Side-chain requirements of a nanobody designed against a Methanocella DUF2769 protein

The target was a DUF2769 domain-containing protein from Methanocella, with the sequence: MDKFDRTVKELKRLEPQDKARKVQRYLVKCQCPSCPSYTDCAKSDNEGIFCLMGNSFRCINEIKGCNCPACPVESELSMKDDMYCMKGSEFENRYFNNLR

The starting nanobody, numbered sequentially rather than by an antibody scheme, was: EVQLVESGGGLVQPGGSLRLSCAASGFDFEYYIMSWVRQAPGKGLEWVATIGNFLDPTYYVDSVKGRFTISRDNAKKSLYLQMNSLRAEDTAVYYCARLLYPSSRHYDPANYDHRGQGTLVTVSS

Modelled complex:
């Protein structure tokens, strides 16, 4: 069980207000808003932190660069993948990659 | 063995409310992004609302924003749609659906597995 797995378990146990506060701390560190692939649409819709929340709902449709390898959130949570805005979250991909 | 069973539909007057439920079984419900899609008489499937599988972000088609609320209870393996201020154009069979792939767009009904029988909502004066 790595840092990511432990963090997910902690967040699932939190009351909504405490969960939101902890997520806000990750949002402050998030590098998605400065990423070349991030759009004005995504900014207006407050999309971000795709490594935790899942792929972009509607605003990011192509990759023009990727900041994930240099992101403090990724290193803090021991995540090593990229392009979460198109590929889905670490949570989803760990599950779906382990389906037979 | 994957099952999605919708319930809670019925006949209501315009302005009324209904709460739809979906009981899921046969798969690891908590890992799936879930949605409601609907099919009006003589029309194709329309995406209505989506709820994420982590931190539960919610998204709605513009025509239902402010009136419908999607929610989930992972312990009960259940998905819900609270529908308020119902209009005649909301009349449809509503289906519970699970997103097939993490990279899929949430608002495209073709990206969902919607295998249940659906529950009919009729909004009529």
């Amino acid at each position: 069980m790595d840092k990511f797995d432990r963090t997910v378990k902690e967040l699932k146990r939190l009351e909504p207000q405490d969960k939101a506060r902890k997520v806000q701390r990750y949002l402050v560190k998030c590098q998605c808003p400065s990423c070349p692939s991030y759009t004005d649409c995504a900014k207006s819709d407050n999309e971000g932190i795709f490594c935790l929340m899942g792929n972009s709902f509607r605003c990011i449709n192509e990759i023009k660069g990727c900041n994930c390898p240099a992101c403090p959130v990724e290193s803090e949570l021991s995540m090593k993948d990229d392009m979460y805005c198109m590929k889905g979250s670490e949570f989803e991909n760990r599950y779906f990659n382990n389906l037979r | 063995e994957v099952q999605l069973v919708e319930s809670g539909g019925g006949l209501v007057q315009p302005g009324g409310s209904l709460r739809l439920s979906c009981a899921a079984s046969g798969f690891d419900f908590e890992y799936y992004i879930m949605s409601w899609v609907r099919q009006a008489p003589g029309k194709g499937l329309e995406w209505v609302a989506t709820i994420g599988n982590f931190l539960d972000p919610t998204y709605y088609v513009d025509s239902v924003k402010g009136r419908f609320t999607i929610s989930r209870d992972n312990a009960k393996k259940s998905l819900y749609l609270q529908m308020n201020s119902l209009r005649a154009e909301d009349t449809a069979v509503y289906y519970c659906a699970r997103l097939l792939y993490p990279s899929s767009r949430h608002y495209d009904p073709a990206n969902y597995d919607h295998r249940g029988q659906g529950t009919l909502v009729t909004v009529s004066s």

Every structure and binding outcome described here was predicted by computation, and none was measured.

Round 1. The mutation Tyr31Asp replaced a CDR1 ring that lay against Phe91 and Tyr95 of the target. The predicted verdict on this variant was a severely impaired binder, and the starting sequence remained the working design. The variant could not be placed reliably on the target, plausibly because a short, charged side chain was a poor partner for an aromatic surface.

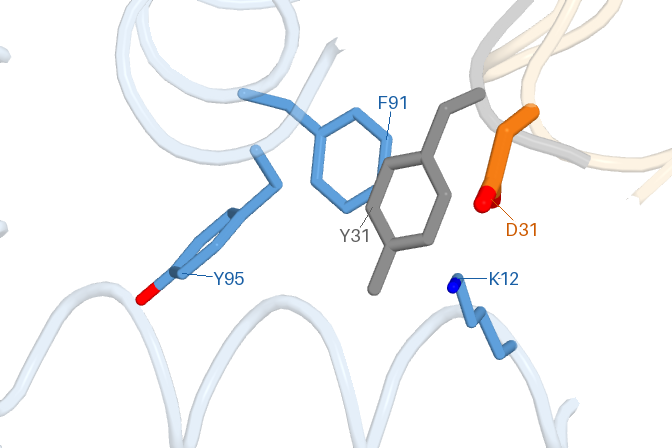
Tyr31Asp is shown with the old side chain in gray, the new one in orange, and target residues Lys12, Phe91 and Tyr95 in blue. Only one of the repeated predictions is pictured each time, with dashes for its possible hydrogen bonds; the discussion ignores those that don't recur across predictions.

Round 2. Tyr107Phe removed the hydroxyl from a CDR3 residue that touched target Phe57 and Arg58. In short, binding was likely unchanged, and the mutation was not kept. The phenylalanine met only Arg58, suggesting that neither the hydroxyl nor this position's contact with Phe57 was essential.

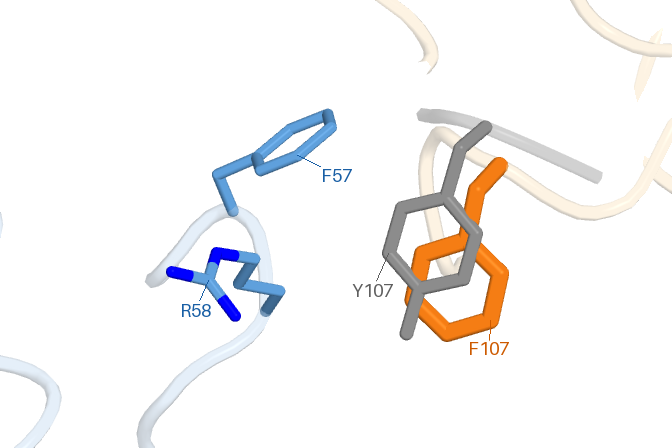
Tyr107Phe is shown beside target Phe57 and Arg58.

Round 3. Asn53Lys and Tyr59Ile were made together in CDR2, where the asparagine had rested on target Phe91 and Glu92 and the tyrosine on target Phe57. I read the prediction as a large loss for binding, and both were discarded. No dependable model of the complex emerged. Crowding by the longer lysine or removal of the ring may have contributed, but the effects could not be separated.

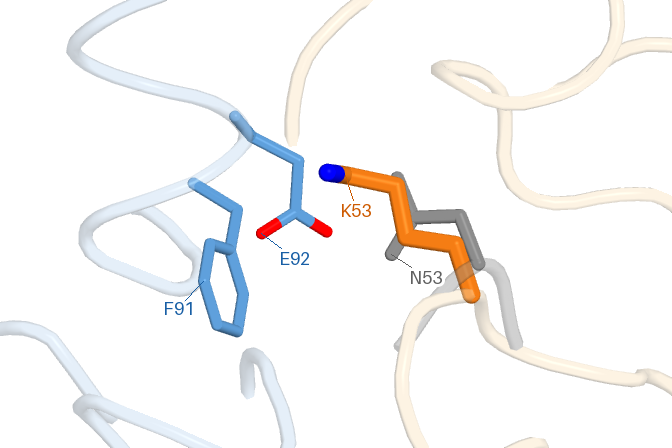
Asn53Lys is shown with target Phe91 and Glu92.

Round 4. Leu100Pro altered a CDR3 residue that only grazed target Phe96. The computed verdict was a roughly equivalent binder, so the leucine stayed. Proline made no lasting contact, and hydrogen bonds disappeared between binder Ser104 and target Asn55, and between binder Arg105 and the target backbone at Ser56 and Ile60. Those bonds were apparently dispensable, or their loss was offset by a stiffer loop.

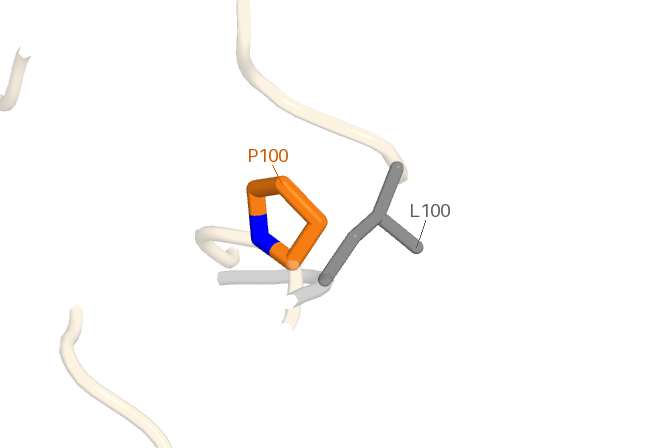
Leu100Pro is shown with no target residue near enough to be drawn.

Round 5. Asp28Ser changed a CDR1 residue that both touched and hydrogen-bonded to target Tyr95. Put briefly, little change in binding was expected, and the aspartate was retained. Serine stayed against the ring without the hydrogen bond, which therefore seemed to contribute little.

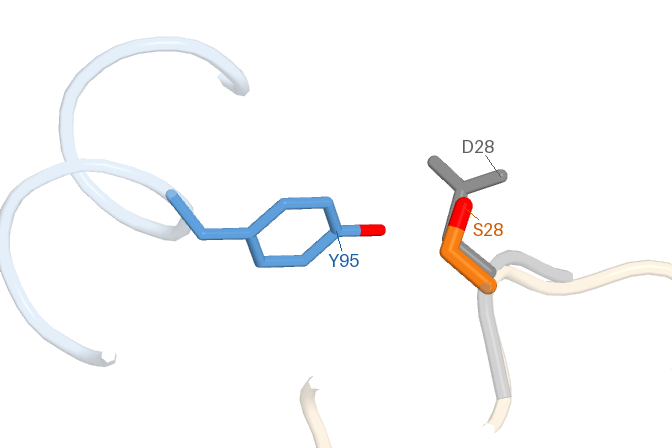
Asp28Ser is shown next to target Tyr95.

Round 6. Leu100Ile was paired with Arg105Ile in CDR3. The leucine had brushed target Phe96, while the arginine had hydrogen-bonded to target Asn61 and the backbone of Ser56 and Ile60. As I saw it, the pair was a predicted loss for binding, and neither was kept. Ile100 preserved the marginal contact, whereas Ile105 did not engage the target. The inability of a hydrocarbon side chain to replace the arginine's bonds was the likelier cause, although neither mutation was tested alone.

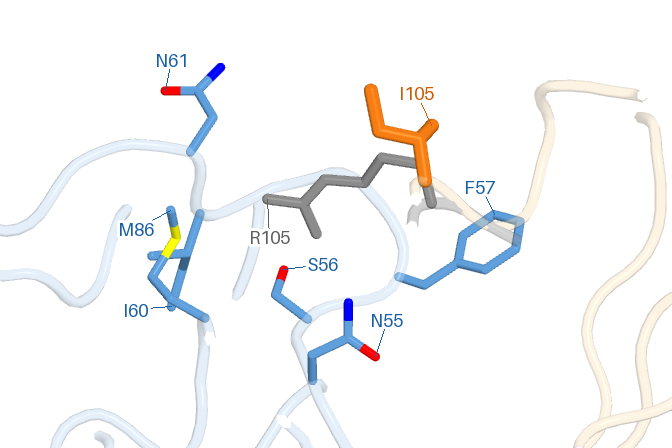
Arg105Ile is shown among target residues including Ser56, Ile60 and Asn61.

Round 7. Leu55Tyr in CDR2 was combined with Ser103Asp in CDR3. The leucine had lain against target Lys19, Val23 and Met53, and the serine had touched target Lys87 and made a backbone hydrogen bond to Asn55. The variant was judged a comparable binder in prediction and was not adopted. Tyr55 additionally reached target Ala20, while Asp103 kept only the Lys87 contact. Elsewhere, binder Thr50 met target Phe57 as binder Tyr107 left it, and the links from binder Glu30 and Arg105 to target Lys12 and Ser56, respectively, were lost. Gains and losses may have cancelled.

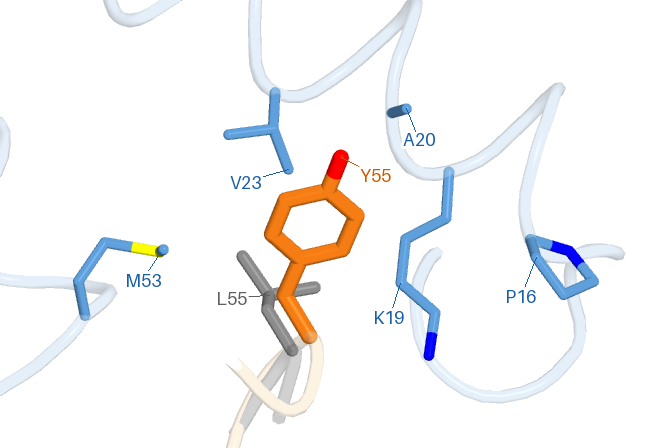
Leu55Tyr is shown with target Pro16, Lys19, Ala20, Val23 and Met53.

Round 8. Tyr59Val shortened a CDR2 side chain that leaned on target Phe57. In summary, binding was likely worse, and the tyrosine stayed. Valine still reached Phe57, but binder Arg105 lost its hydrogen bond to target Asn61. A broad ring probably covered this target loop better than a branched side chain, consistent with the result involving isoleucine in round 3.

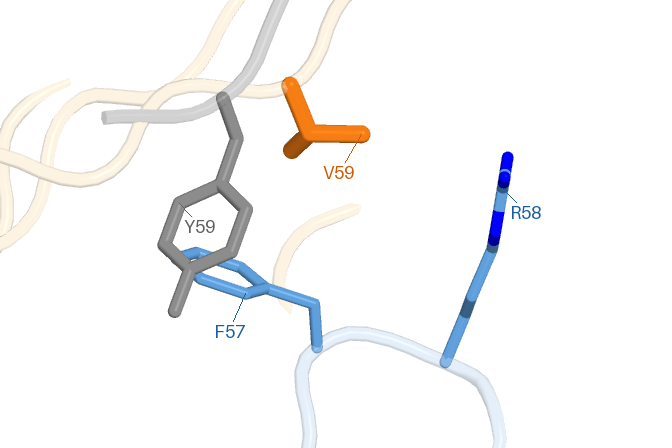
Tyr59Val is shown near target Phe57 and Arg58.

Round 9. Tyr31Lys returned to the binder tyrosine lying on target Phe91 and Tyr95. I took the prediction as a loss for binding, and the mutation was dropped. Lysine maintained contact with those rings, but the salt bridge from binder Glu30 to target Lys12 disappeared. Since either charge had fared poorly here, the site appeared to prefer an aromatic partner.

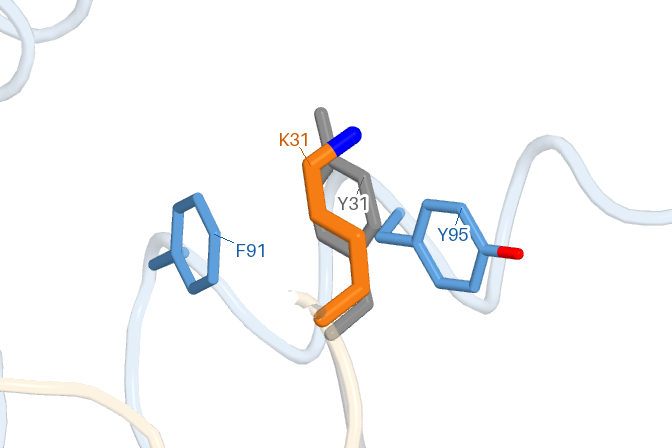
Tyr31Lys is shown against target Phe91 and Tyr95.

Round 10. Phe54Leu altered the CDR2 residue seated among target Val8, Leu11, Leu52 and Phe91. The predicted verdict was an improved binder, which became the working design. Leu54 touched only Val8 and Phe91, but its binder neighbor Leu55 took up target Leu11 and Leu52. The smaller side chain may have let the adjacent leucines share this hydrophobic patch more comfortably.

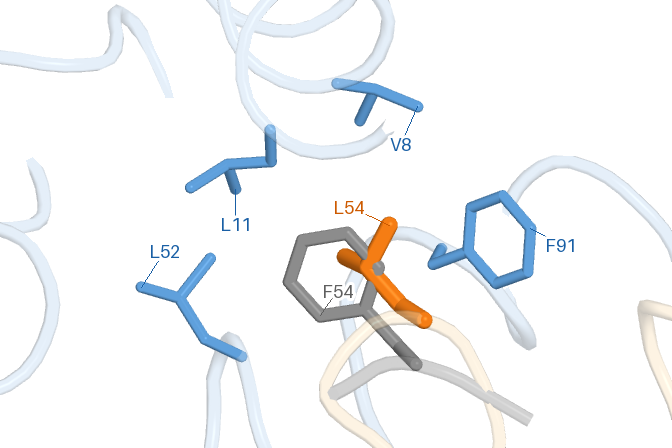
Phe54Leu is shown amid target Val8, Leu11, Leu52 and Phe91.

Round 11. Asn53Asp introduced a charge at a binder residue that touched target Phe91 and Glu92 and, in the working design, hydrogen-bonded to the latter. The short answer was probably no change in binding, and the asparagine remained. Aspartate preserved the packing but lost the hydrogen bond and placed its negative charge near Glu92. The contacts did not explain why this was tolerated.

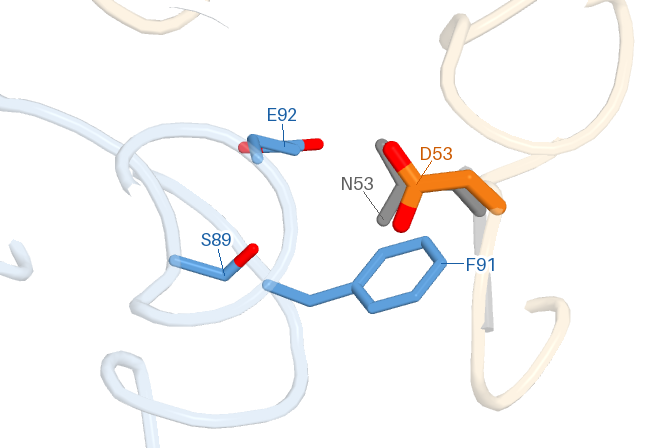
Asn53Asp is shown beside target Ser89, Phe91 and Glu92.

Round 12. His106Leu replaced a CDR3 histidine that hydrogen-bonded to target Asn55 and rested on Phe57. In my reading, this was a modelled loss for binding, and it was set aside. Leucine touched the same residues without forming the bond, suggesting that nonpolar bulk could not substitute for the polar ring.

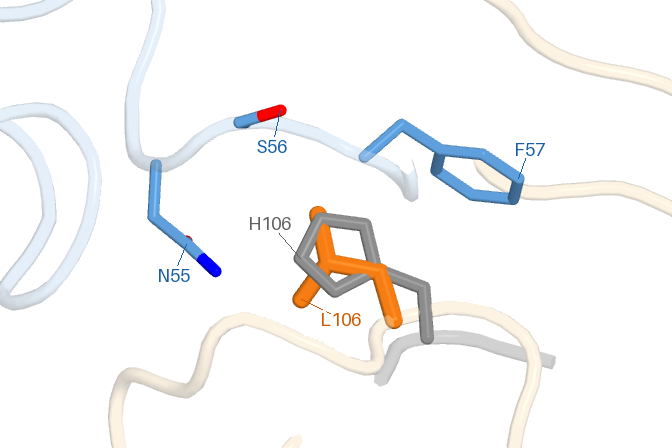
His106Leu is shown with target Asn55, Ser56 and Phe57.

Round 13. Ile33His in CDR1 accompanied Tyr101Leu in CDR3. The isoleucine had abutted target Glu92, and the tyrosine had no consistent partner on the target. The computed verdict was an essentially equivalent binder, and neither mutation was carried forward. His33 added a hydrogen bond to Glu92, while Leu101 remained unengaged. The new bond may only have repaid the cost of removing water from the polar groups.

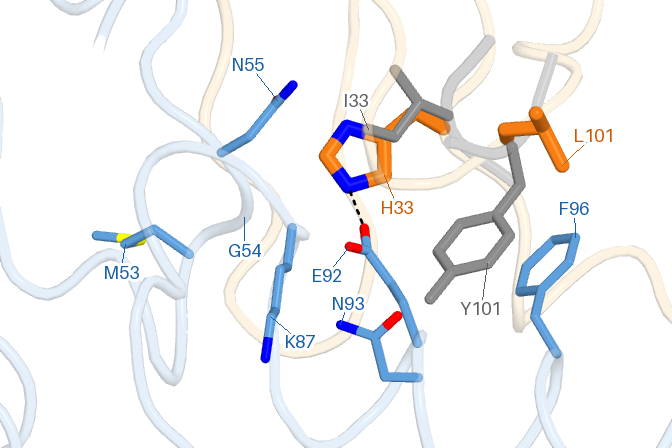
Ile33His and Tyr101Leu are shown with target residues including Asn55, Glu92 and Phe96.

Round 14. Tyr32Ser removed a CDR1 ring that nestled against target Tyr95 and Phe96. In brief, weaker binding was expected, so the tyrosine was retained. Serine made no sustained contact, and binder Asn53 and Leu55 lost their packing against target Glu92 and Lys19, respectively. The ring probably both covered the aromatic patch and helped to seat CDR2.

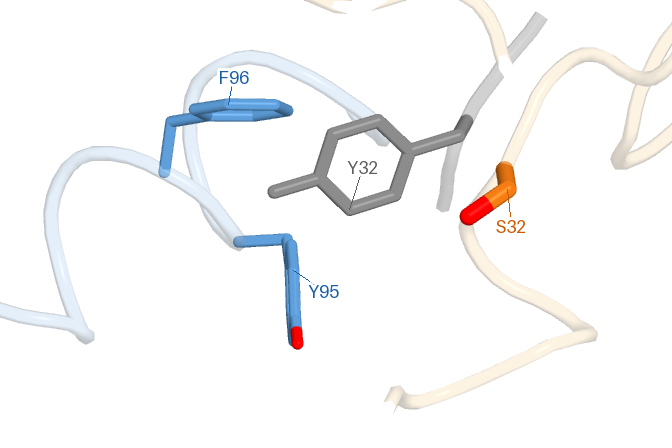
Tyr32Ser is shown near target Tyr95 and Phe96.

Round 15. Tyr31Glu was made alongside the reversion Leu54Phe. The tyrosine had contacted target Phe91 and Tyr95, and the leucine target Val8 and Phe91. To my mind, the prediction marked a large loss for binding, and both were rejected. The binding arrangement was too uncertain to interpret. Undoing round 10 presumably cost something, and the severity echoed round 1, which had also put an acid at position 31.

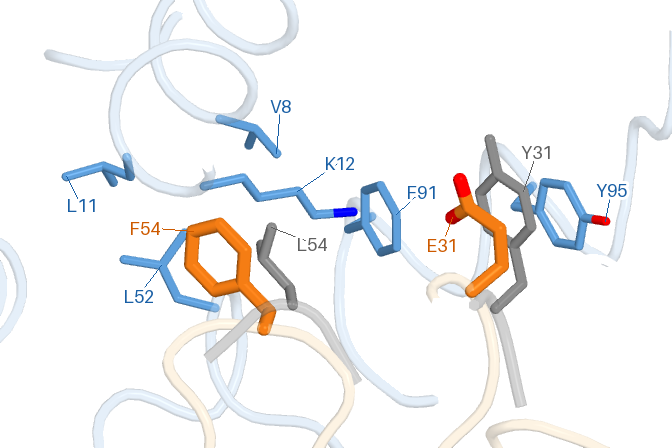
Tyr31Glu and Leu54Phe are shown with target residues including Val8, Leu11, Phe91 and Tyr95.

Round 16. Glu30Met in CDR1 was paired with His106Asn in CDR3. The glutamate had formed a salt bridge with target Lys12, while the histidine had bonded to target Asn55 and touched Phe57. The predicted verdict was an impaired binder, leaving the working design unchanged. Met30 merely lay against Lys12, whereas Asn106 reproduced the histidine's contacts. The missing charge pair may have mattered, but its loss was tolerated in round 7, so removal of the histidine ring was also a possible cause.

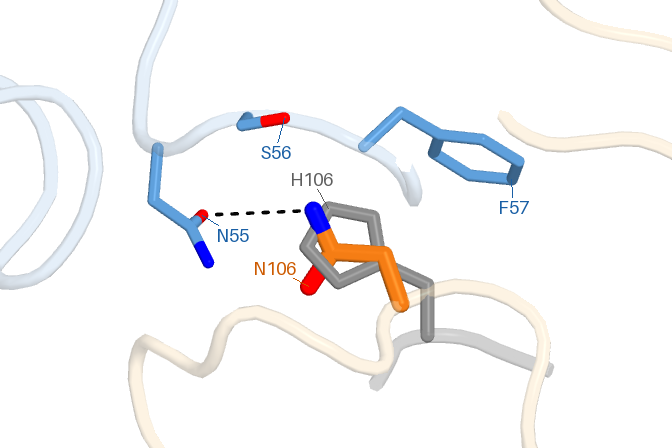
His106Asn is shown beside target Asn55, Ser56 and Phe57.

Round 17. Tyr101Arg placed a positive charge at a CDR3 position lacking any stable target contact. Stated simply, binding was likely unaltered, and the mutation was not kept. Arginine also found no regular partner, which probably accounted for the result.

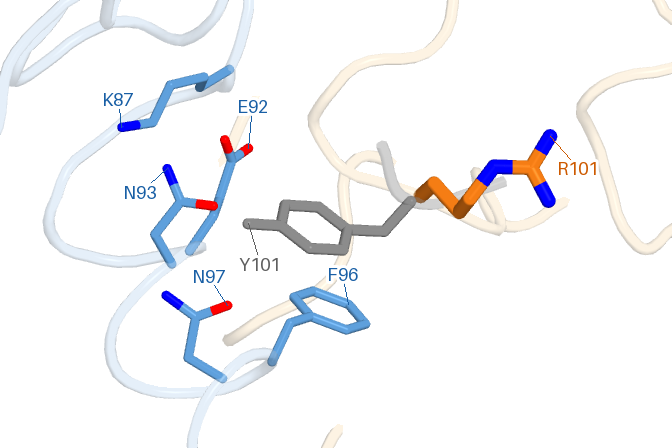
Tyr101Arg is shown with target Lys87, Glu92, Asn93, Phe96 and Asn97.

Round 18. Leu100Glu and Tyr101His changed adjacent CDR3 residues, neither of which held a persistent target contact in the working design. I regarded the pair as a predicted gain for binding, and both were carried forward. Each new side chain only skimmed target Phe96, so their contacts did not explain the improvement, and neither mutation could be credited alone.

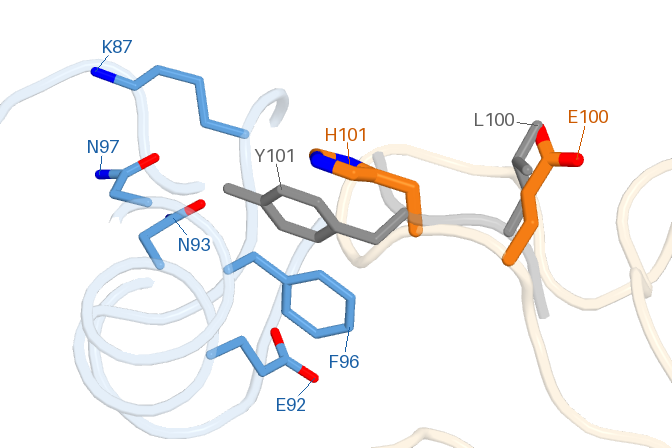
Leu100Glu and Tyr101His are shown with target Lys87, Glu92, Asn93, Phe96 and Asn97.

The best design overall carried Phe54Leu, Leu100Glu and Tyr101His. Its interface was modelled with confidence, and its predicted binding ranked far above that of the start. Its sequence was: EVQLVESGGGLVQPGGSLRLSCAASGFDFEYYIMSWVRQAPGKGLEWVATIGNLLDPTYYVDSVKGRFTISRDNAKKSLYLQMNSLRAEDTAVYYCARLEHPSSRHYDPANYDHRGQGTLVTVSS

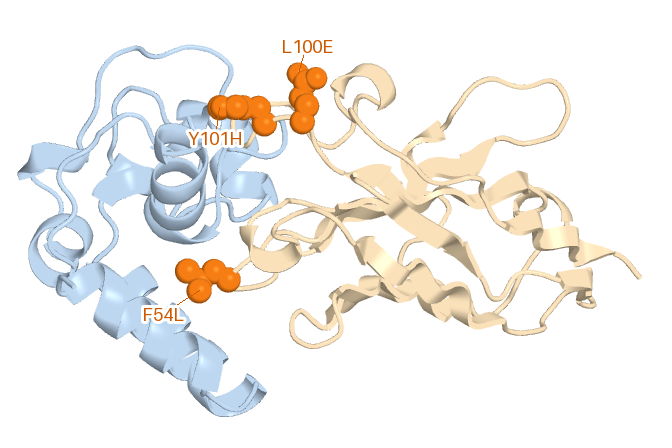
The whole final complex is shown with the target in pale blue, the binder in pale orange, and side chains differing from the start as orange spheres.

Taken together, the predictions favored a binder that met the target's aromatic residues with rings of its own: tyrosines at binder positions 31 and 32 against the helical patch of Phe91, Tyr95 and Phe96, and another at 59 against Phe57. On the hydrophobic surface around target Val8, Leu11 and Leu52, they preferred leucine to phenylalanine at binder position 54, next to Leu55. Along the target loop from Asn55 to Asn61, they favored hydrogen-bonding side chains, namely binder His106 and, less certainly, Arg105. Binder Glu100 and His101 were favored as a pair despite little direct contact, while the value of the salt bridge from binder Glu30 remained unresolved.

Binder positions 28, 53 and 107 tolerated modest substitutions without predicted benefit. The changes to avoid, according to the predictions, were a charge at binder position 31, especially a negative one, small side chains in place of the rings at 32 and 59, and aliphatic replacements at 106 and probably 105.